The target is a bacterial transcriptional regulator of the IclR family. Its site spans several helices and the neighbouring strands and loops, mixing nonpolar patches with charged and polar groups.

Target sequence: MSSEFKRVPAIDKCFAILDLFSRSTAPLGVSEISRQLQLNKSTVFQILHTLADLQVLEKGLDDKFTFGHRLYSLGIAAGEGSALIQTVHPHLVAINRKTTLSAFLGIRSGMDAVIIDKVDTAYDIKISSEIGMRIPLLAGAGGKALLAQLSDEELEQVLNGNRLKKYTASSCVNKSRYKKEVLLVRENGLAIDREEYIEGIIAYAVPLKTRKEKLQAAVWAVGLKRQLTEQQLPAVARYLREVGEQINHRFALNGGPGAAVCA

The starting design is an 87-residue minibinder that meets this site with two helices and their adjoining loops: EKLFTDEQMAGHNERQIAHTRRQIPETEARIAAARAAVAREEARVGPGGESSELGRARFNLHRLERYLTRLRQSLREYEADLARLRQ

The predicted pose of the binder on its target:
């Protein structure tokens, strides 16, 4: 049986456009989208108006577009049945209880990770942690945990096709060294980020083995570097590996997070 | 091997309880505002009507209600953990 199929290029372009809306804080128009995605204006025009006709987008009076009501209702329906969130959430609470760190669940979306669940710490950190927040895939512990789940070929494609940005003085911008760190995550079951994405912040991330080809997920544990002593850092790492093993064991028994029977 | 002493964990749980108790009424207020926003948009579009603003308002209300449910569950868990540490 062939795993190949004929792609519909217009759908790929449609989702590239929708992804751009998800990263924007303001309505977008044809010219802005055409320029950012390097798509011709007629193609963008047709896709935007088709999506508006389908109520996925809404056209404003200034010829700019925002998300339409159909996308919101689809989002509600998608969120209602999330076995992934239900399985993982108690572990996020446990991480906070045992380590004092904030805990997040994220999934890969293109070149970003999207936070879909959270438990915040009471420490005076005001890290933006809203559901739907996007984190660059090539940043920090969570990105490494997600990248560790890729095949060697996919990992090479991601690294060759993108520049490593310097977010802090501690960021790794050397692709060969970054790749070695990702490969170590495969072996260790844990990524660690000491101020590589945000100064003063330490993060751990655990790749999740969801057993679903298109669902790449990870759990973050994040906090101020000063929240933990140097002696506590490896103990937290050991605990987080155990949490990852517990979650992954549940996925193995159930055939992944979507094995739960939903209405 | 313990990550933290019982005293450290009790202190942490007390801070988490206080934080979560503060978040609950804040979230309840946001839910009340979100319900009002849904009601305004329903009136504007009429029975069976749809709009991007109504869709957004409903999505926001749904998200806040789910968050409140999780806050209450987390509070119960922190309180139970603190009680165990003090036995």
């Amino acid at each position: 049986m062939s795993s190949e199929f004929k792609r519909v290029p217009a759908i790929d372009k449609c989702f590239a456009i929708l992804d751009l809306f998800s990263r924007s804080t303001a309505p977008l128009g044809v010219s802005e989208i055409s320029r950012q995605l390097q798509l011709n204006k007629s193609t963008v025009f047709q896709i935007l108006h088709t999506l508006a006709d389908l109520q996925v987008l809404e056209k404003g009076l200034d010829d700019k577009f925002t998300f339409g009501h159909r996308l919101y209702s689809l989002g509600i329906a998608a969120g209602e049945g999330s076995a992934l969130i239900q399985t993982v959430h108690p572990h996020l609470v446990a991480i906070n209880r045992k380590t004092t760190l904030s805990a997040f669940l994220g999934i890969r979306s293109g070149m970003d990770a999207v936070i879909i669940d959270k438990v915040d710490t009471a420490y005076d950190i005001k890290i933006s942690s809203e559901i739907g927040m996007r984190i660059p895939l090539l940043a920090g512990a969570g990105g490494k945990a997600l990248l560790a789940q890729l095949s060697d070929e996919e990992l090479e494609q991601v690294l060759n096709g993108n520049r490593l940005k310097k977010y802090t003085a501690s960021s790794c911008v050397n692709k060969s060294r970054y790749k070695k760190e990702v490969l170590l995550v495969r072996e260790n079951g844990l990524a660690i980020d000491r101020e590589e994405y945000i100064e003063g912040i330490i993060a751990y991330a655990v790749p999740l083995k969801t057993r679903k080809e298109k669902l790449q997920a990870a759990v973050w544990a994040v906090g101020l570097k000063r929240q933990l002593t140097e002696q506590q850092l490896p103990a937290v790492a050991r605990y987080l590996r155990e949490v990852g093993e517990q979650i992954n064991h549940r996925f193995a028994l159930n055939g992944g997070p979507g094995a739960a029977v939903c209405a | 091997e313990k990550l933290f002493t019982d005293e450290q964990m009790a202190g942490h749980n007390e801070r988490q309880i206080a934080h979560t108790r503060r978040q609950i009424p804040e979230t309840e207020a946001r839910i009340a505002a979100a319900r009002a926003a849904v009601a305004r948009e329903e009136a504007r579009v009429g029975p069976g009507g749809e709009s991007s603003e109504l869709g957004r308002a409903r999505f926001n209300l749904h998200r806040l209600e789910r968050y409140l449910t999780r806050l209450r569950q987390s509070l119960r868990e922190y309180e139970a953990d603190l009680a165990r540490l003090r036995q």

All structures and binding effects here are computed and would need confirming by experiment. Each mutant is built from and compared with the reference, the best design so far. Mutations are always in the binder, and target residues are identified as such.

The first mutant pairs E53I with R66E in helix 2, where E53 grazes target E58 and R66 grazes target G79 and I85. This binder is predicted to be comparable to the reference. I53 finds no lasting partner and E66 stays marginal, which suggests that neither position contributes much here.

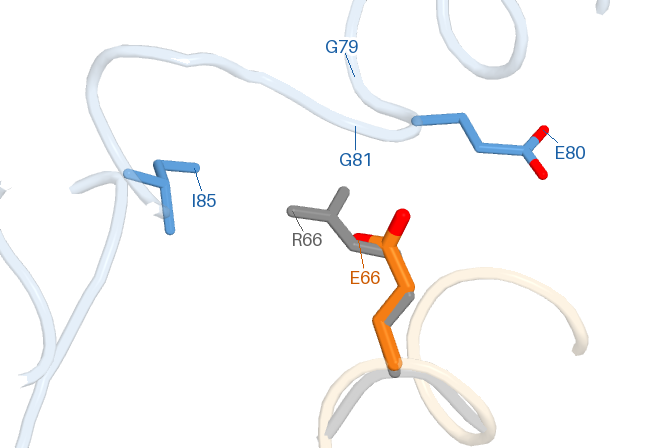
R66E near target G79, E80 and I85, with the old side chain gray, the new one orange and target residues blue. The close-ups each come from a single predicted structure, whose polar contacts are dashed; a bond that most other predictions lack is treated as absent in the text.

Next come H12L and H62Y. H12, in helix 1, hydrogen-bonds to the backbone of target N96 and rests against target R97 and T100. H62, in helix 2, touches target I76 and hydrogen-bonds to target E80. Together the mutations make predicted binding far worse. The complex cannot be modelled reliably. Leucine cannot supply the side-chain hydrogen bond and tyrosine may be too bulky, but either could be responsible.

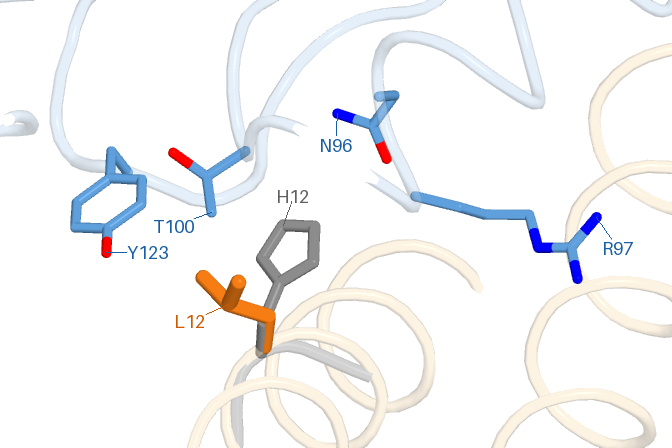
H12L laid onto the reference pose, beside target N96, R97 and T100.

Q16L and H62F follow. Q16, in helix 1, hydrogen-bonds to target N96 and the backbone of target D120 and A122, while H62 lies against target I76 and E80. The result is a looser predicted binder than the reference. Its placement is uncertain, but both new side chains lack hydrogen-bonding groups, a plausible cost beside these polar partners.

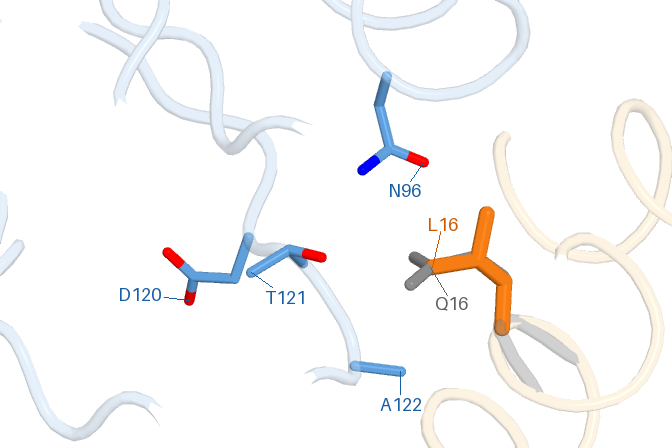
Q16L laid onto the reference pose, beside target N96, D120 and A122.

F4E and R84T alter opposite ends of the chain. F4, in the opening loop, nestles against target K98, T99, T100 and Q232, and R84 in helix 2 sits near the similarly charged target R97. With these mutations, the complex is expected to form less readily. No dependable arrangement emerges. Glutamate may suit this patch poorly, or threonine may weaken the helix.

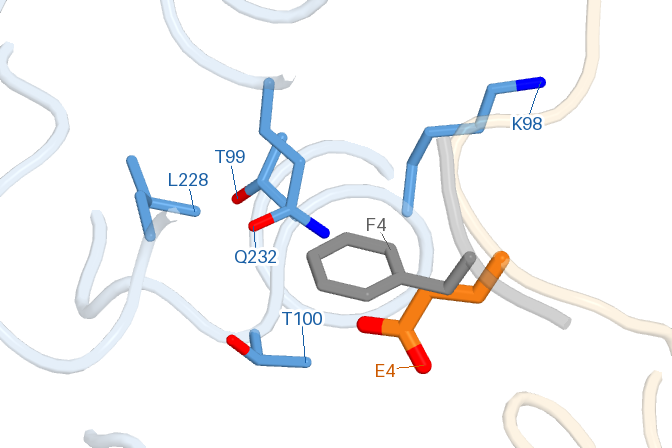
F4E beside target K98, T99, T100 and Q232.

Consider F4S with G55K. The first removes the same ring from the patch around target T99, and the second replaces a helix 2 glycine that skims target H69 and Y72. Predicted affinity is lowered. The new contacts are unresolved, though serine may offer too little surface, or lysine may crowd a close approach between helices.

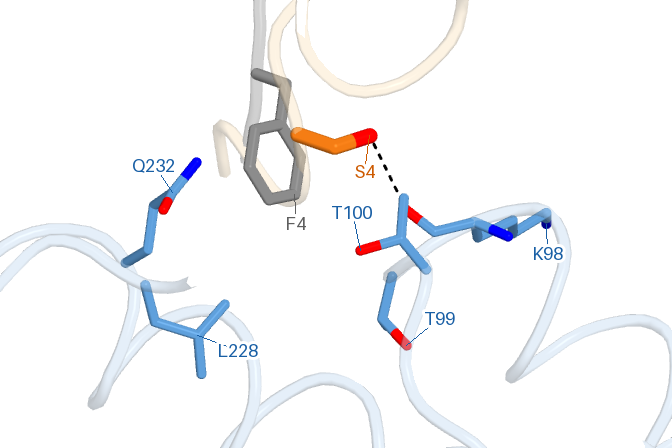
F4S beside target K98, T99, T100 and Q232.

H12N and H19T replace two helix 1 histidines, the first touching target N96, R97 and T100, the second leaning on target A122. This variant loses predicted affinity. It has no trustworthy bound model, but both replacements are smaller and may fall short of the surfaces the rings reach.

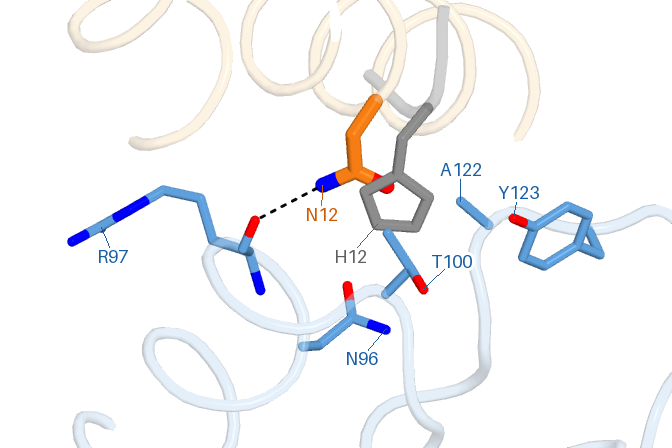
H12N beside target N96, R97 and T100.

S51W and S52K lie where a loop enters helix 2. S51 brushes target E58 and H69, while S52 hydrogen-bonds to target E58 and the backbone of target F67. The binder with both is computed to be on a par with the reference. W51 settles against target H69, which binder E50 no longer touches, and K52 forms a salt bridge with target E58. The new interactions seem to substitute for the old.

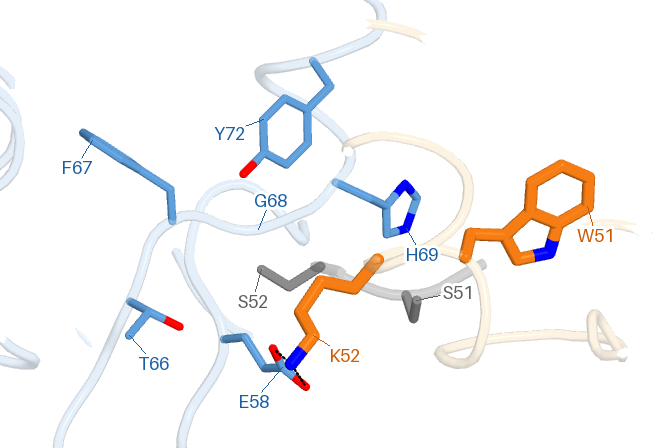
S51W and S52K beside target E58, F67 and H69.

F59T and D81Q both fall in helix 2. F59 covers target Y72, G75 and I76, and D81 forms a salt bridge with target R97. The pair makes the design bind worse in the prediction. Its position on the target is unclear, but less nonpolar coverage and a missing charge pair are both reasonable explanations.

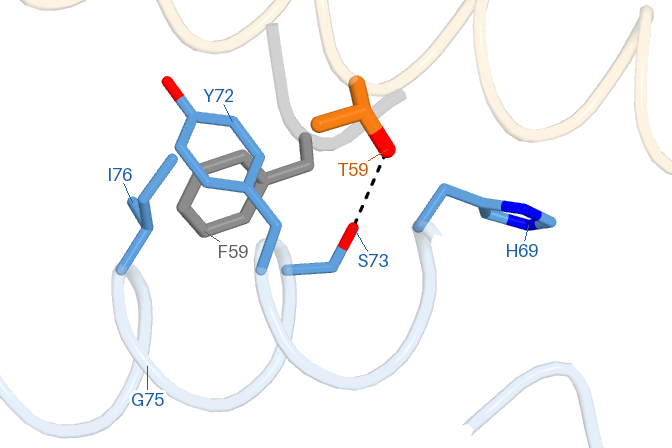
F59T beside target Y72, G75 and I76.

Now take F4T with R56Y. F4 contacts target K98, T99, T100 and Q232, while R56 in helix 2 lies along target Y72 and hydrogen-bonds to it. The resulting binder is modelled to be about as tight as the reference. T4 retains target T99, and Y56 still rests on target Y72. Elsewhere, binder Q8 gains a hydrogen bond to target Q232 and binder R15 reaches target Y123, perhaps compensating. A ring at position 4 is therefore dispensable, at least in this combination.

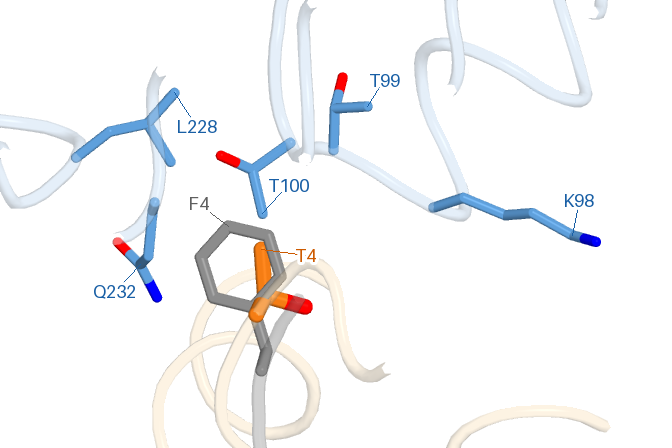
F4T beside target K98, T99, T100 and Q232.

E77M and D81E sit late in helix 2, where E77 only just reaches target V93 and R97, and D81 pairs with that same arginine. With these mutations, the complex is predicted to form far more readily, and this mutant becomes the reference. M77 lies against target P90 and V93, while E81 keeps the salt bridge and also packs along target R97. Binder L3 and Q16 add contacts, although binder E1 loses its salt bridge to target R238. Methionine probably suits the nonpolar patch better than a carboxylate, and glutamate's extra reach may help at 81, but their shares cannot be separated.

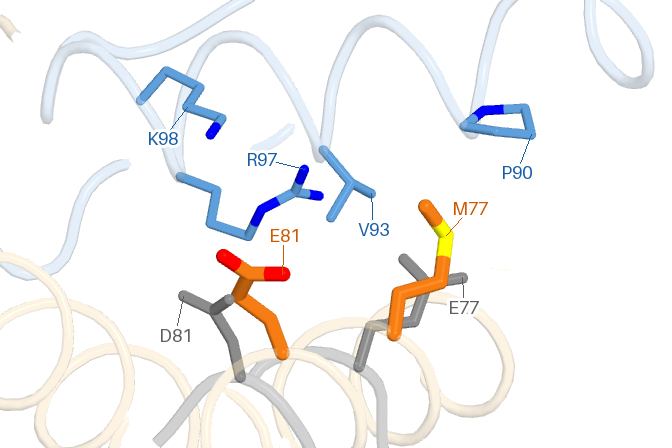
E77M and D81E beside target P90, V93 and R97.

Consider P25A with R66G. P25 in helix 1 has no persistent target partner, whereas R66 now forms a salt bridge with target E80. Predicted affinity is raised, and both mutations join the reference. Neither new residue holds on to the target, so their contacts do not explain the gain. Replacing proline may regularize helix 1, which would fit a new hydrogen bond from binder Q23 to target D120, but R66G could also contribute.

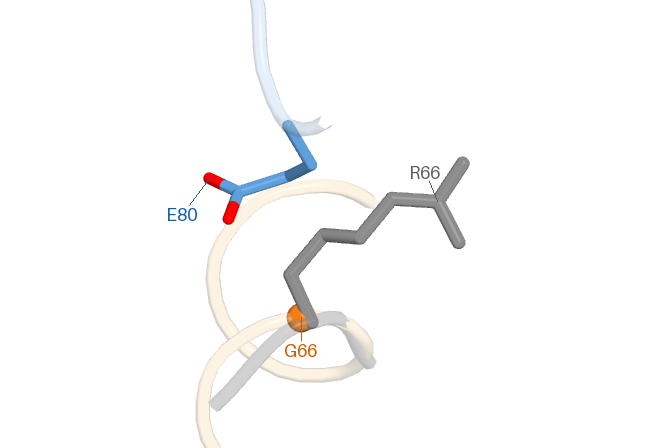
R66G beside target E80.

R30K and S52G come next. R30 in helix 1 makes no sustained contact, while S52 hydrogen-bonds to target E58 and touches target G68. This variant roughly keeps its predicted affinity, and the reference stands. G52 bonds to target E58 through its backbone, which may make the serine side chain unnecessary.

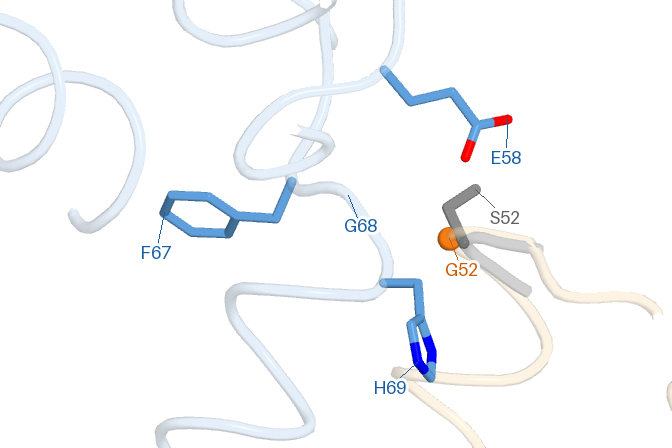
S52G beside target E58, F67, G68 and H69.

S52G is then paired with F59Y, changing the serine beside target E58 and the ring over target Y72, G75 and I76. This binder is predicted to be comparable to the reference, so neither mutation is kept. G52 again uses its backbone, and Y59 covers the same patch, suggesting that the added hydroxyl matters little.

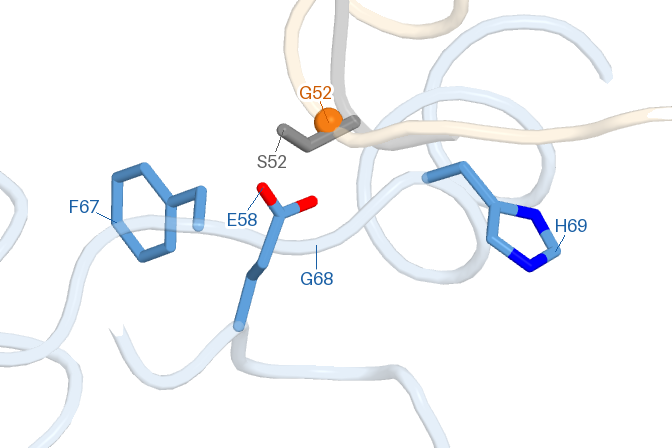
S52G, from the mutant that also carries F59Y, beside target E58 and G68.

R63M and E65Q each remove a charge from helix 2. R63 lightly touches target E80 and I131, and E65 has no regular partner. The mutations make no appreciable difference to predicted binding and are not carried forward. M63 only grazes target I131 and Q65 remains unengaged, consistent with both being peripheral.

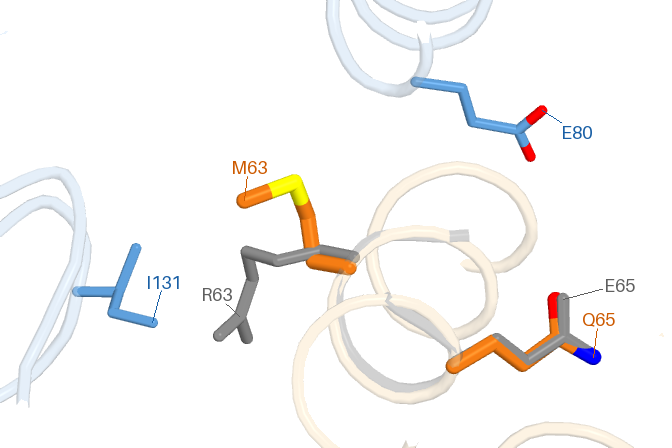
R63M and E65Q with target E80 and I131.

The best design overall carries P25A, R66G, E77M and D81E. It is predicted to bind far better than the start, and its interface is modelled with confidence.

Final sequence: EKLFTDEQMAGHNERQIAHTRRQIAETEARIAAARAAVAREEARVGPGGESSELGRARFNLHRLEGYLTRLRQSLRMYEAELARLRQ

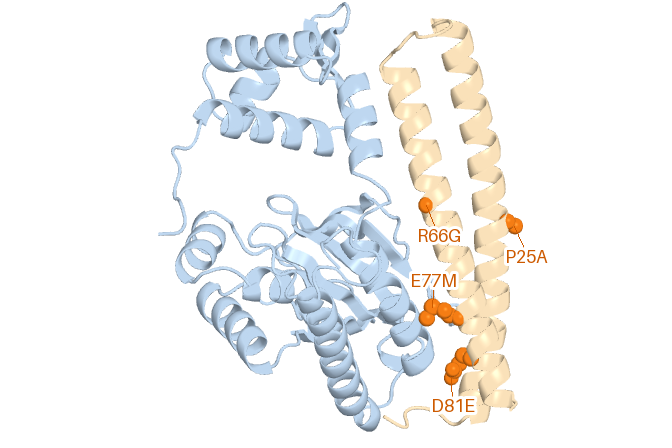
The whole final complex, with the target pale blue, the binder pale orange and the side chains that differ from the start as orange spheres.

For this target, the predictions favor a helix 2 that matches each patch in kind: an aromatic ring at 59 over target Y72, G75 and I76, a nonpolar side chain such as methionine at 77 against target P90 and V93, and an acid such as glutamate at 81 beside target R97. Binder R70, paired with target D117, and Y78, hydrogen-bonded to target N96, also support the interface, as does L3 against target A235 and V236, although these positions are untested.

On helix 1 they favor H12 and Q16 as hydrogen-bonding partners for target N96, with Q16, H19 and Q23 engaging the target loop from D120 to A122. Alanine at 25 with glycine at 66 is favored as a pair. Position 52 accepts several ways of engaging target E58, and position 4 tolerates threonine alongside R56Y.

The predictions argue against replacing H12, Q16 or H62, shrinking the ring at 59 while neutralizing 81, and combining F4E with R84T or F4S with G55K. Each warning comes from paired mutations, so the cost of any single one remains an inference.